# Substitutions in a nanobody against nuclear transport factor 2

Target, nuclear transport factor 2: MGDKPIWEQIGSSFIQHYYQLFDNDRTQLGAIYIDASCLTWEGQQFQGKAAIVEKLSSLPFQKIQHSITAQDHQPTPDSCIISMVADEDPIMGFHQMFLLKNINDAWVCTNDMFRLALHNFG

Starting nanobody, numbered sequentially along the chain: QVQLQESGGGLVQPGGSLRLSCAASGTTYRIPYMGWYRQAPGKERELVASILGDDSTRYAESVEGRFTISRDNVKNTLYLQMNSLKPEDTAMYYCRDGFRGSWGQGTQVTVSS

Structure prediction before any mutation:
Amino acid sequence: MGDKPIWEQIGSSFIQHYYQLFDNDRTQLGAIYIDASCLTWEGQQFQGKAAIVEKLSSLPFQKIQHSITAQDHQPTPDSCIISMVADEDPIMGFHQMFLLKNINDAWVCTNDMFRLALHNFG
Amino acid sequence: QVQLQESGGGLVQPGGSLRLSCAASGTTYRIPYMGWYRQAPGKERELVASILGDDSTRYAESVEGRFTISRDNVKNTLYLQMNSLKPEDTAMYYCRDGFRGSWGQGTQVTVSS
Repeated sequence: MGDKPIWEQIGSSFIQHYYQLFDNDRTQLGAIYIDASCLTWEGQQFQGKAAIVEKLSSLPFQKIQHSITAQDHQPTPDSCIISMVADEDPIMGFHQMFLLKNINDAWVCTNDMFRLALHNFG
Repeated sequence: QVQLQESGGGLVQPGGSLRLSCAASGTTYRIPYMGWYRQAPGKERELVASILGDDSTRYAESVEGRFTISRDNVKNTLYLQMNSLKPEDTAMYYCRDGFRGSWGQGTQVTVSS
């Protein structure tokens, strides 16, 4: 049944893909970014897929299994997809937002913002 | 790196059936968003069918009711069952990873009497 909007199905599929790579092999995340991509991680900016992958690969997380508790997806007027996720883990909770753009019939992440949610449980 | 290899194309008469396969290698994880595209001579490549992370499927209007996309997550293989084939289905068929943009080499389907 294809009653859900396509942007919700693509966004949720991307979230599944992203955290599967993040949890199992962060060095493979480069394929989802482009040279124009920007990551903001806890207020620090990283520009381009090489810098983004270097940052993500350097994170002190060993083996983690993300438990995404909520997702929201929106189409933009210029046919991109905003996807936002929340993990309400009381120790390692976070929020993350992705902007997905279709380039050459593939969905890539051009913007990525991540914030720990530790203070939101106080 | 993910590598995709299509197979199962061939020559078939109108009204016949074919089943295409796309084997994915170079990964130990499930590829959640995949699709089949086709390109006839002199035409642009077009999406035929896609399967998403929740296993929902979508089809081009021209093939709905005749083609069925499916996958085997254990074998990491994507399928396209093509029934009631018509001459206008003649094309090179490609599978694709929708997030990485990988393409296979393609498999030729020719429908003619």

Nothing here is measured; every structure and every effect on binding is a computed prediction.

## Candidate 1: F99Q

F99Q is predicted to give a much worse binder than the starting design. Phe99, in the binder's CDR3 loop, rests against the target's helical residues Ser13, Phe14 and His17 and against Trp107 on a strand. With glutamine, the binder has no reliable modelled position. A flexible, polar amide is probably a poor replacement for a ring among these aromatic neighbours. The starting design remains the current lead.

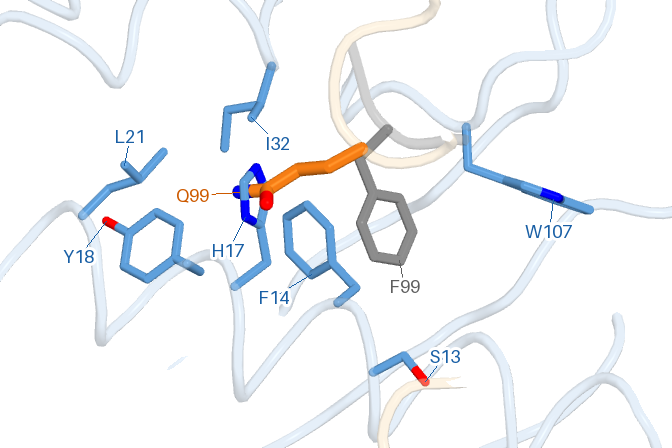
F99Q laid onto the starting pose, with the old side chain gray, the new one orange and target residues blue, including Phe14, His17 and Trp107. Each close-up shows one of several predicted models, with close polar atoms joined by dashes; the text follows the consensus of the predictions, so the two can differ.

## Candidate 2: P32A

The predicted affinity of the P32A variant comes out behind that of the current lead. Pro32 in CDR1 lies against target His17, whereas alanine meets target Ser13 instead. Binder Tyr33 also loses contact with target Ile10, and binder Arg58 loses its hydrogen bond to the backbone of target Lys4. The smaller side chain may let the binder settle differently along the helix. Proline stays.

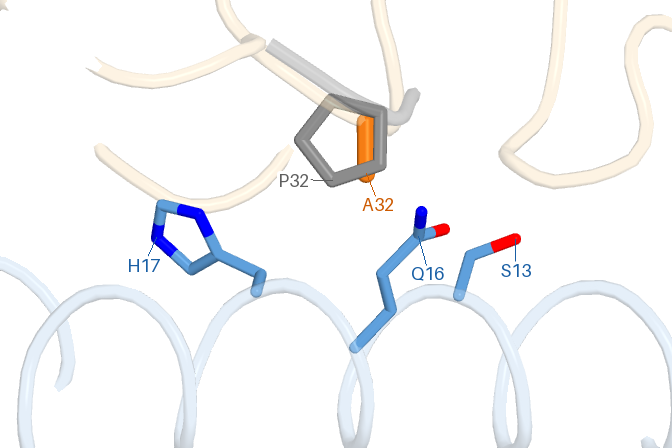
P32A beside target Ser13, Gln16 and His17.

## Candidate 3: Y33L/G53T

Computationally, the binder carrying Y33L/G53T binds far less favorably than the current lead. Tyr33 in CDR1 contacts target Ile10 and Trp107, while the backbone of Gly53 in CDR2 hydrogen-bonds to target Ser13. The variant cannot be placed with confidence. Losing the aromatic ring or crowding a close backbone approach could each be responsible, and the pair does not separate them. Both are dropped.

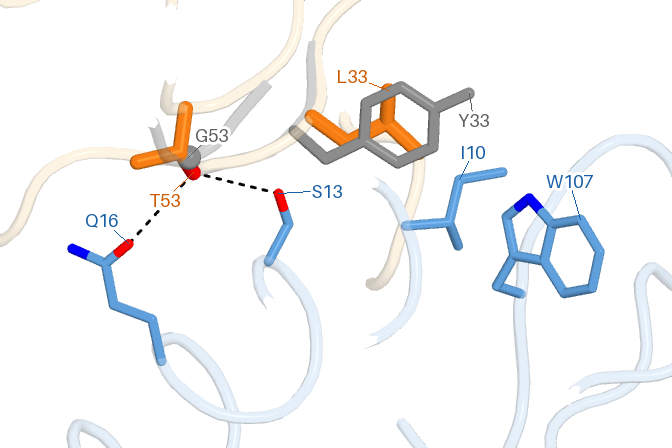
Y33L/G53T with target Ile10, Ser13, Gln16 and Trp107.

## Candidate 4: R58K

The computed binding call for R58K is a loss. Arg58 in CDR2 leans on target Ile6 and hydrogen-bonds to target Gln9 and the Lys4 backbone. Lysine only grazes Ile6 and Gln9, and binder Tyr33 loses target Ile10. Since the positive charge is preserved, the reach and hydrogen-bonding geometry of arginine's guanidinium group seem to be what matters. Arginine is retained.

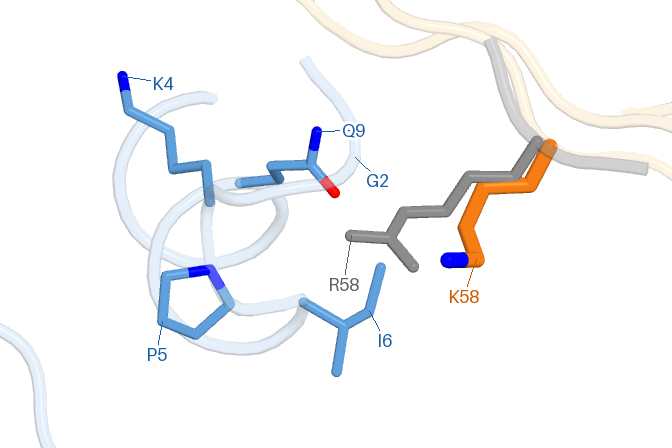
R58K near target Lys4, Ile6 and Gln9.

## Candidate 5: G98N/F99L

With G98N/F99L, the binder is expected to be far poorer than the current lead. Gly98 in CDR3 shares a backbone-to-backbone hydrogen bond with target Trp107, right beside the aromatic contacts of binder Phe99. No dependable arrangement emerges for the variant. Either substitution could disturb this stretch, and neither is carried forward.

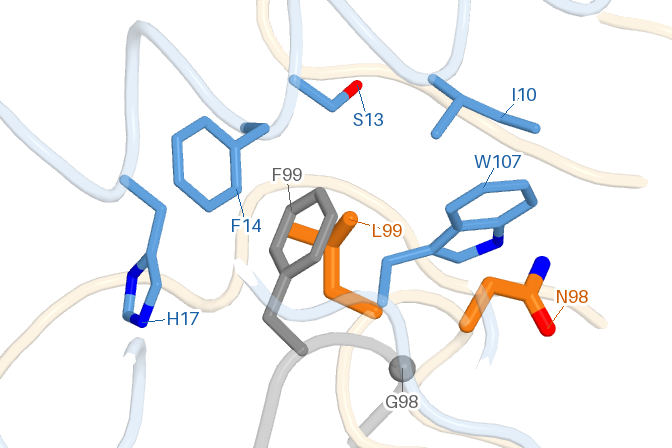
G98N/F99L with target Ser13, Phe14, His17 and Trp107.

## Candidate 6: F99R

F99R is, by prediction, a much worse binder. The contacts of binder Phe99 with target Ser13, Phe14, His17 and Trp107 give way to an uncertain placement. Arginine is large and can stack on rings, but burying its charge here is probably costly. The current lead is unchanged.

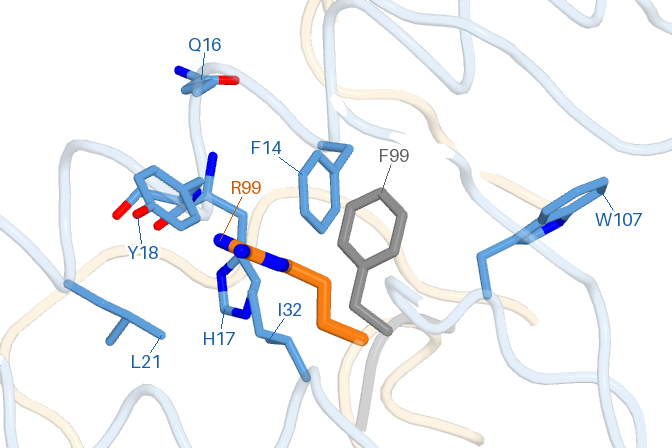
F99R laid onto the earlier pose, among target Phe14, His17, Leu21 and Trp107.

## Candidate 7: G98R

Set against the current lead, the modelled affinity of the G98R variant comes out ahead. Binder Arg98 keeps glycine's backbone hydrogen bond with target Trp107. It adds a salt bridge to Asp105, in a target loop, and a hydrogen bond to that residue's backbone.

Binder framework residue Tyr37 also gains hydrogen bonds to the Asp105 side chain and backbone, although binder Arg96 no longer rests against it. Pairing with this acidic residue while preserving the backbone bond plausibly explains the gain. The G98R variant becomes the current lead.

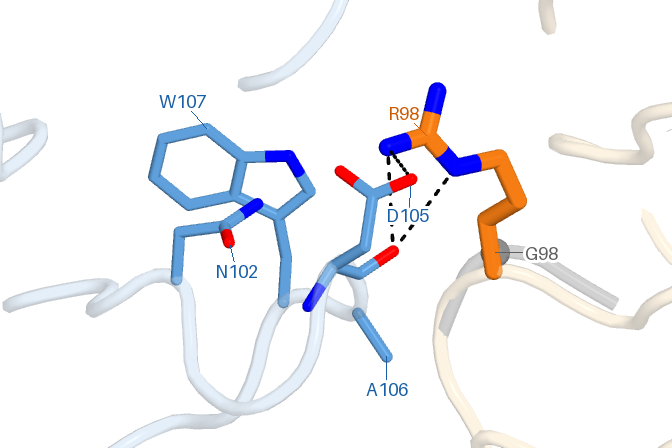
G98R beside target Asp105, Ala106 and Trp107.

## Candidate 8: D54E

In the calculation, the D54E variant binds far less favorably than the current lead. Asp54 in CDR2 only brushes target Gln9 and Ser13, yet with glutamate the complex has no trustworthy geometry. The contacts do not explain so large an effect from an added methylene. Aspartate stays.

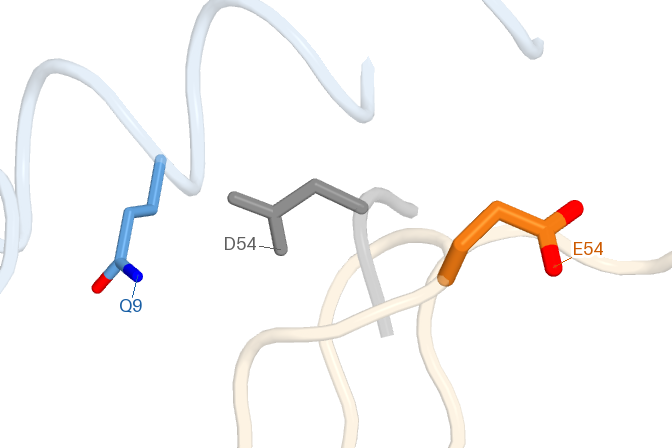
D54E laid onto the earlier pose, near target Gln9.

## Candidate 9: G26A/G101L

The predicted binding call for G26A/G101L is a gain. Position 26 in CDR1 makes no lasting target contact as either glycine or alanine. In CDR3, Gly101 merely skims target Ala106, whereas Leu101 settles against Ile103 and Val108 on the target's strands. Covering this hydrophobic patch is a plausible source of the gain, though neither substitution is tested alone.

Elsewhere, binder Pro32 adds contacts with target Ser13 and Gln16, and binder Asp54 hydrogen-bonds to target Gln9. In exchange, binder Tyr29 leaves target Asn24, and binder Arg96 and Arg100 lose hydrogen bonds to the target's Asp105 backbone and Gln28, respectively. Both substitutions join G98R in the current lead.

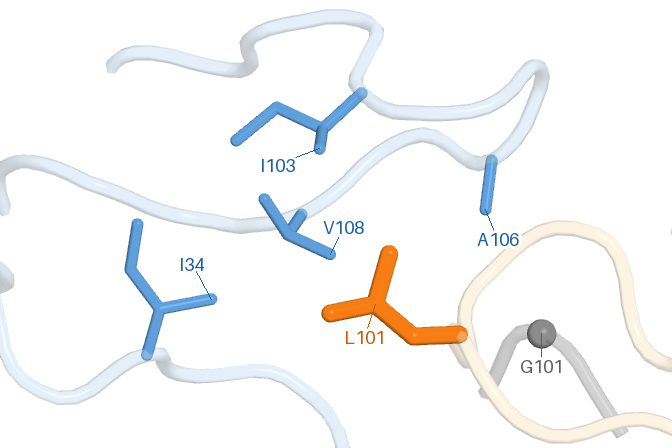
G101L with target Ile34, Ile103, Ala106 and Val108.

## Candidate 10: Y29L/D54L

Y29L/D54L is expected to make a far poorer binder than the current lead. Tyr29 in CDR1 contacts target Leu21, and binder Asp54 now hydrogen-bonds to target Gln9. The variant finds no convincing placement. A leucine side chain cannot supply that hydrogen bond, and it offers less surface than tyrosine, so either change may contribute. Both are discarded.

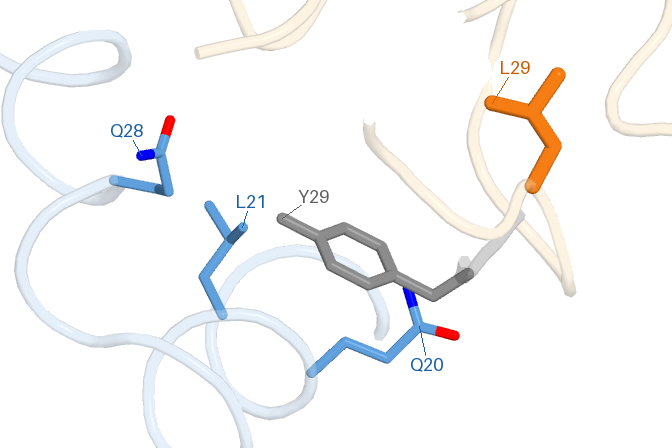
Y29L laid onto the earlier pose, near target Gln20, Leu21 and Gln28.

## Candidate 11: P32V

P32V is predicted to give a better binder. Binder Val32 touches the same target residues as proline: Ser13, Gln16 and His17. The new contacts appear elsewhere, as binder framework Val2 meets target Gln28 and CDR1 Thr28 both touches and hydrogen-bonds to target Asp25.

Valine may free the loop from proline's backbone constraint while keeping enough bulk against the helix. Alanine also lifts that constraint but fares worse in the starting design, so freedom alone seems insufficient. P32V enters the current lead.

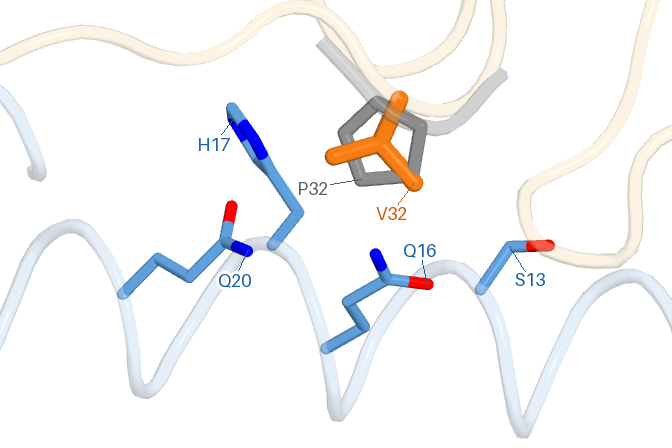
P32V against target Ser13, Gln16, His17 and Gln20.

## Candidate 12: F99P

The computed affinity of the F99P variant falls far behind that of the current lead. Where binder Phe99 spans the target's helix and Trp107, proline yields no reliable complex. It removes the aromatic ring and may also distort the backbone beside binder Arg98. It is not kept.

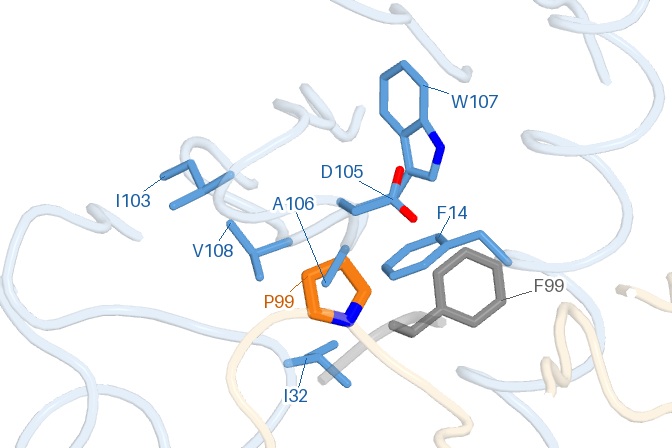
F99P laid onto the earlier pose, with target Phe14, Ile32 and Trp107.

## Candidate 13: F99L

Computationally, the binder carrying F99L binds much less favorably than the current lead. Leucine still reaches target Phe14 and His17 but loses Ser13 and Trp107. The contacts of binder Val2 with target Gln28 and binder Thr28 with target Asp25 disappear too. Hydrophobicity alone appears inadequate here, and the breadth of the flat ring probably counts. Phenylalanine stays.

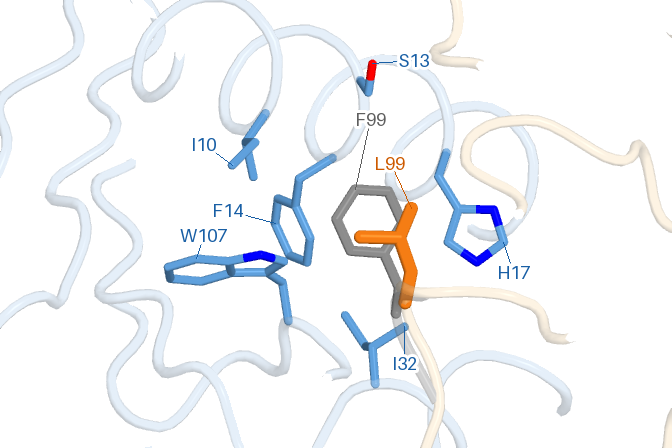
F99L among target Ser13, Phe14, His17 and Trp107.

## Candidate 14: L52F/F99M

The modelled binding call for L52F/F99M is a loss. In CDR2, Phe52 keeps leucine's contacts with target Gln9 and Ile10 and adds Ile6. Binder Met99 holds target Ser13, Phe14 and His17 but misses Trp107. Binder Tyr33 gains target Ser13, while binder Val2 and Tyr29 lose target Gln28 and Leu21, respectively, and binder Thr28 loses its hydrogen bond to target Asp25.

The setback is smaller than with the other replacements of Phe99, but whether methionine is better tolerated or Phe52 compensates is unresolved. Neither is adopted.

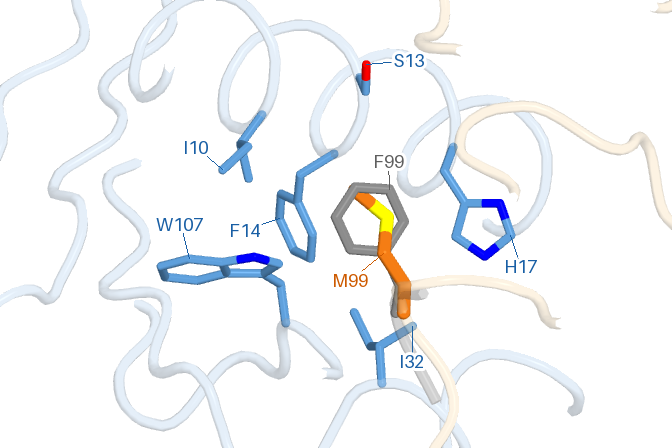
F99M with target Ser13, Phe14, His17 and Trp107.

## Candidate 15: S56T

With S56T, the binder is expected to be on par with the current lead. Serine and threonine at this CDR2 position both hydrogen-bond to target Gln9. Each carries a hydroxyl, and the extra methyl group seems to make little difference. The current lead keeps serine.

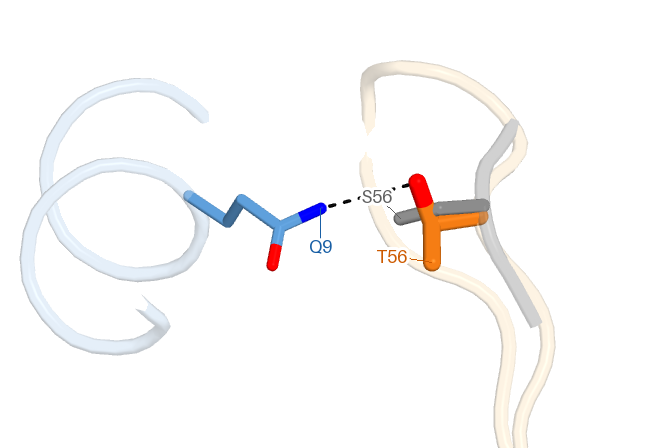
S56T beside target Gln9.

## Candidate 16: L101K

L101K is, by prediction, a worse binder. Binder Leu101 sits against target Ile103 and Val108, whereas lysine makes only glancing contact with target Ile34, Ala106 and Val108. Binder Arg96 regains its hydrogen bond to the target's Asp105 backbone, but binder Val2 loses target Gln28. A charged side chain probably suits this nonpolar patch poorly, and leucine is retained.

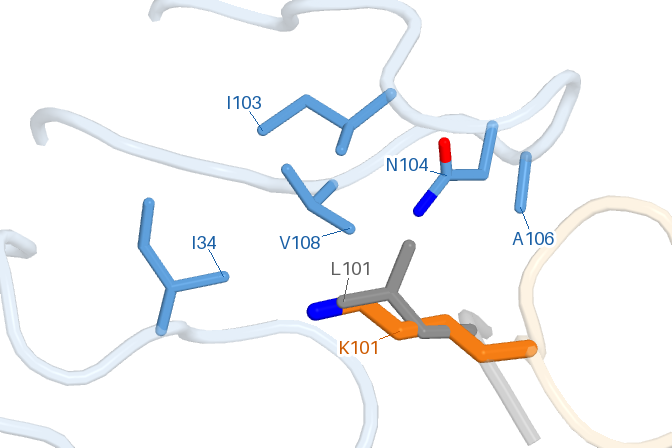
L101K near target Ile34, Ile103, Ala106 and Val108.

## The resulting design

The best design carries G26A/P32V/G98R/G101L. It is predicted to bind far better than the starting nanobody, and its interface is modelled with confidence.

Final sequence: QVQLQESGGGLVQPGGSLRLSCAASATTYRIVYMGWYRQAPGKERELVASILGDDSTRYAESVEGRFTISRDNVKNTLYLQMNSLKPEDTAMYYCRDRFRLSWGQGTQVTVSS

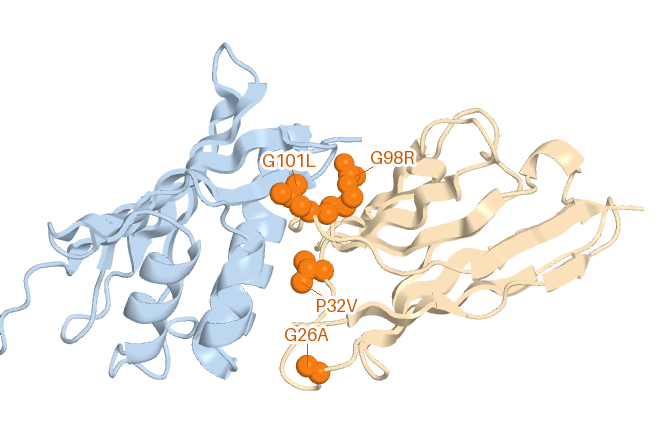
The whole final complex, with the target pale blue, the binder pale orange and the side chains that differ from the start as orange spheres.

## What this target wants from a binder

The predictions favor a CDR3 built around phenylalanine at position 99, bridging the target's helix at Ser13, Phe14 and His17 and its strand at Trp107. Nearby, they favor arginine at binder position 98, pairing with target Asp105 while its backbone bonds to Trp107, and a nonpolar leucine at binder position 101 over target Ile103 and Val108.

Along the target's helix, they favor valine at binder position 32. Around target Gln9, the preferred binder residues are Asp54, serine or threonine at 56, and Arg58. Binder Tyr29, Tyr33, Leu52 and Gly53 also line the interface, but they are changed only in pairs, so their individual requirements remain open.

The predictions argue against replacing binder Phe99, whether with a polar, charged or aliphatic residue or with proline. They also disfavor shrinking position 32 to alanine and putting lysine at 101. Even the charge-preserving R58K and D54E lower predicted binding, which suggests that side-chain length and shape matter here as well as charge.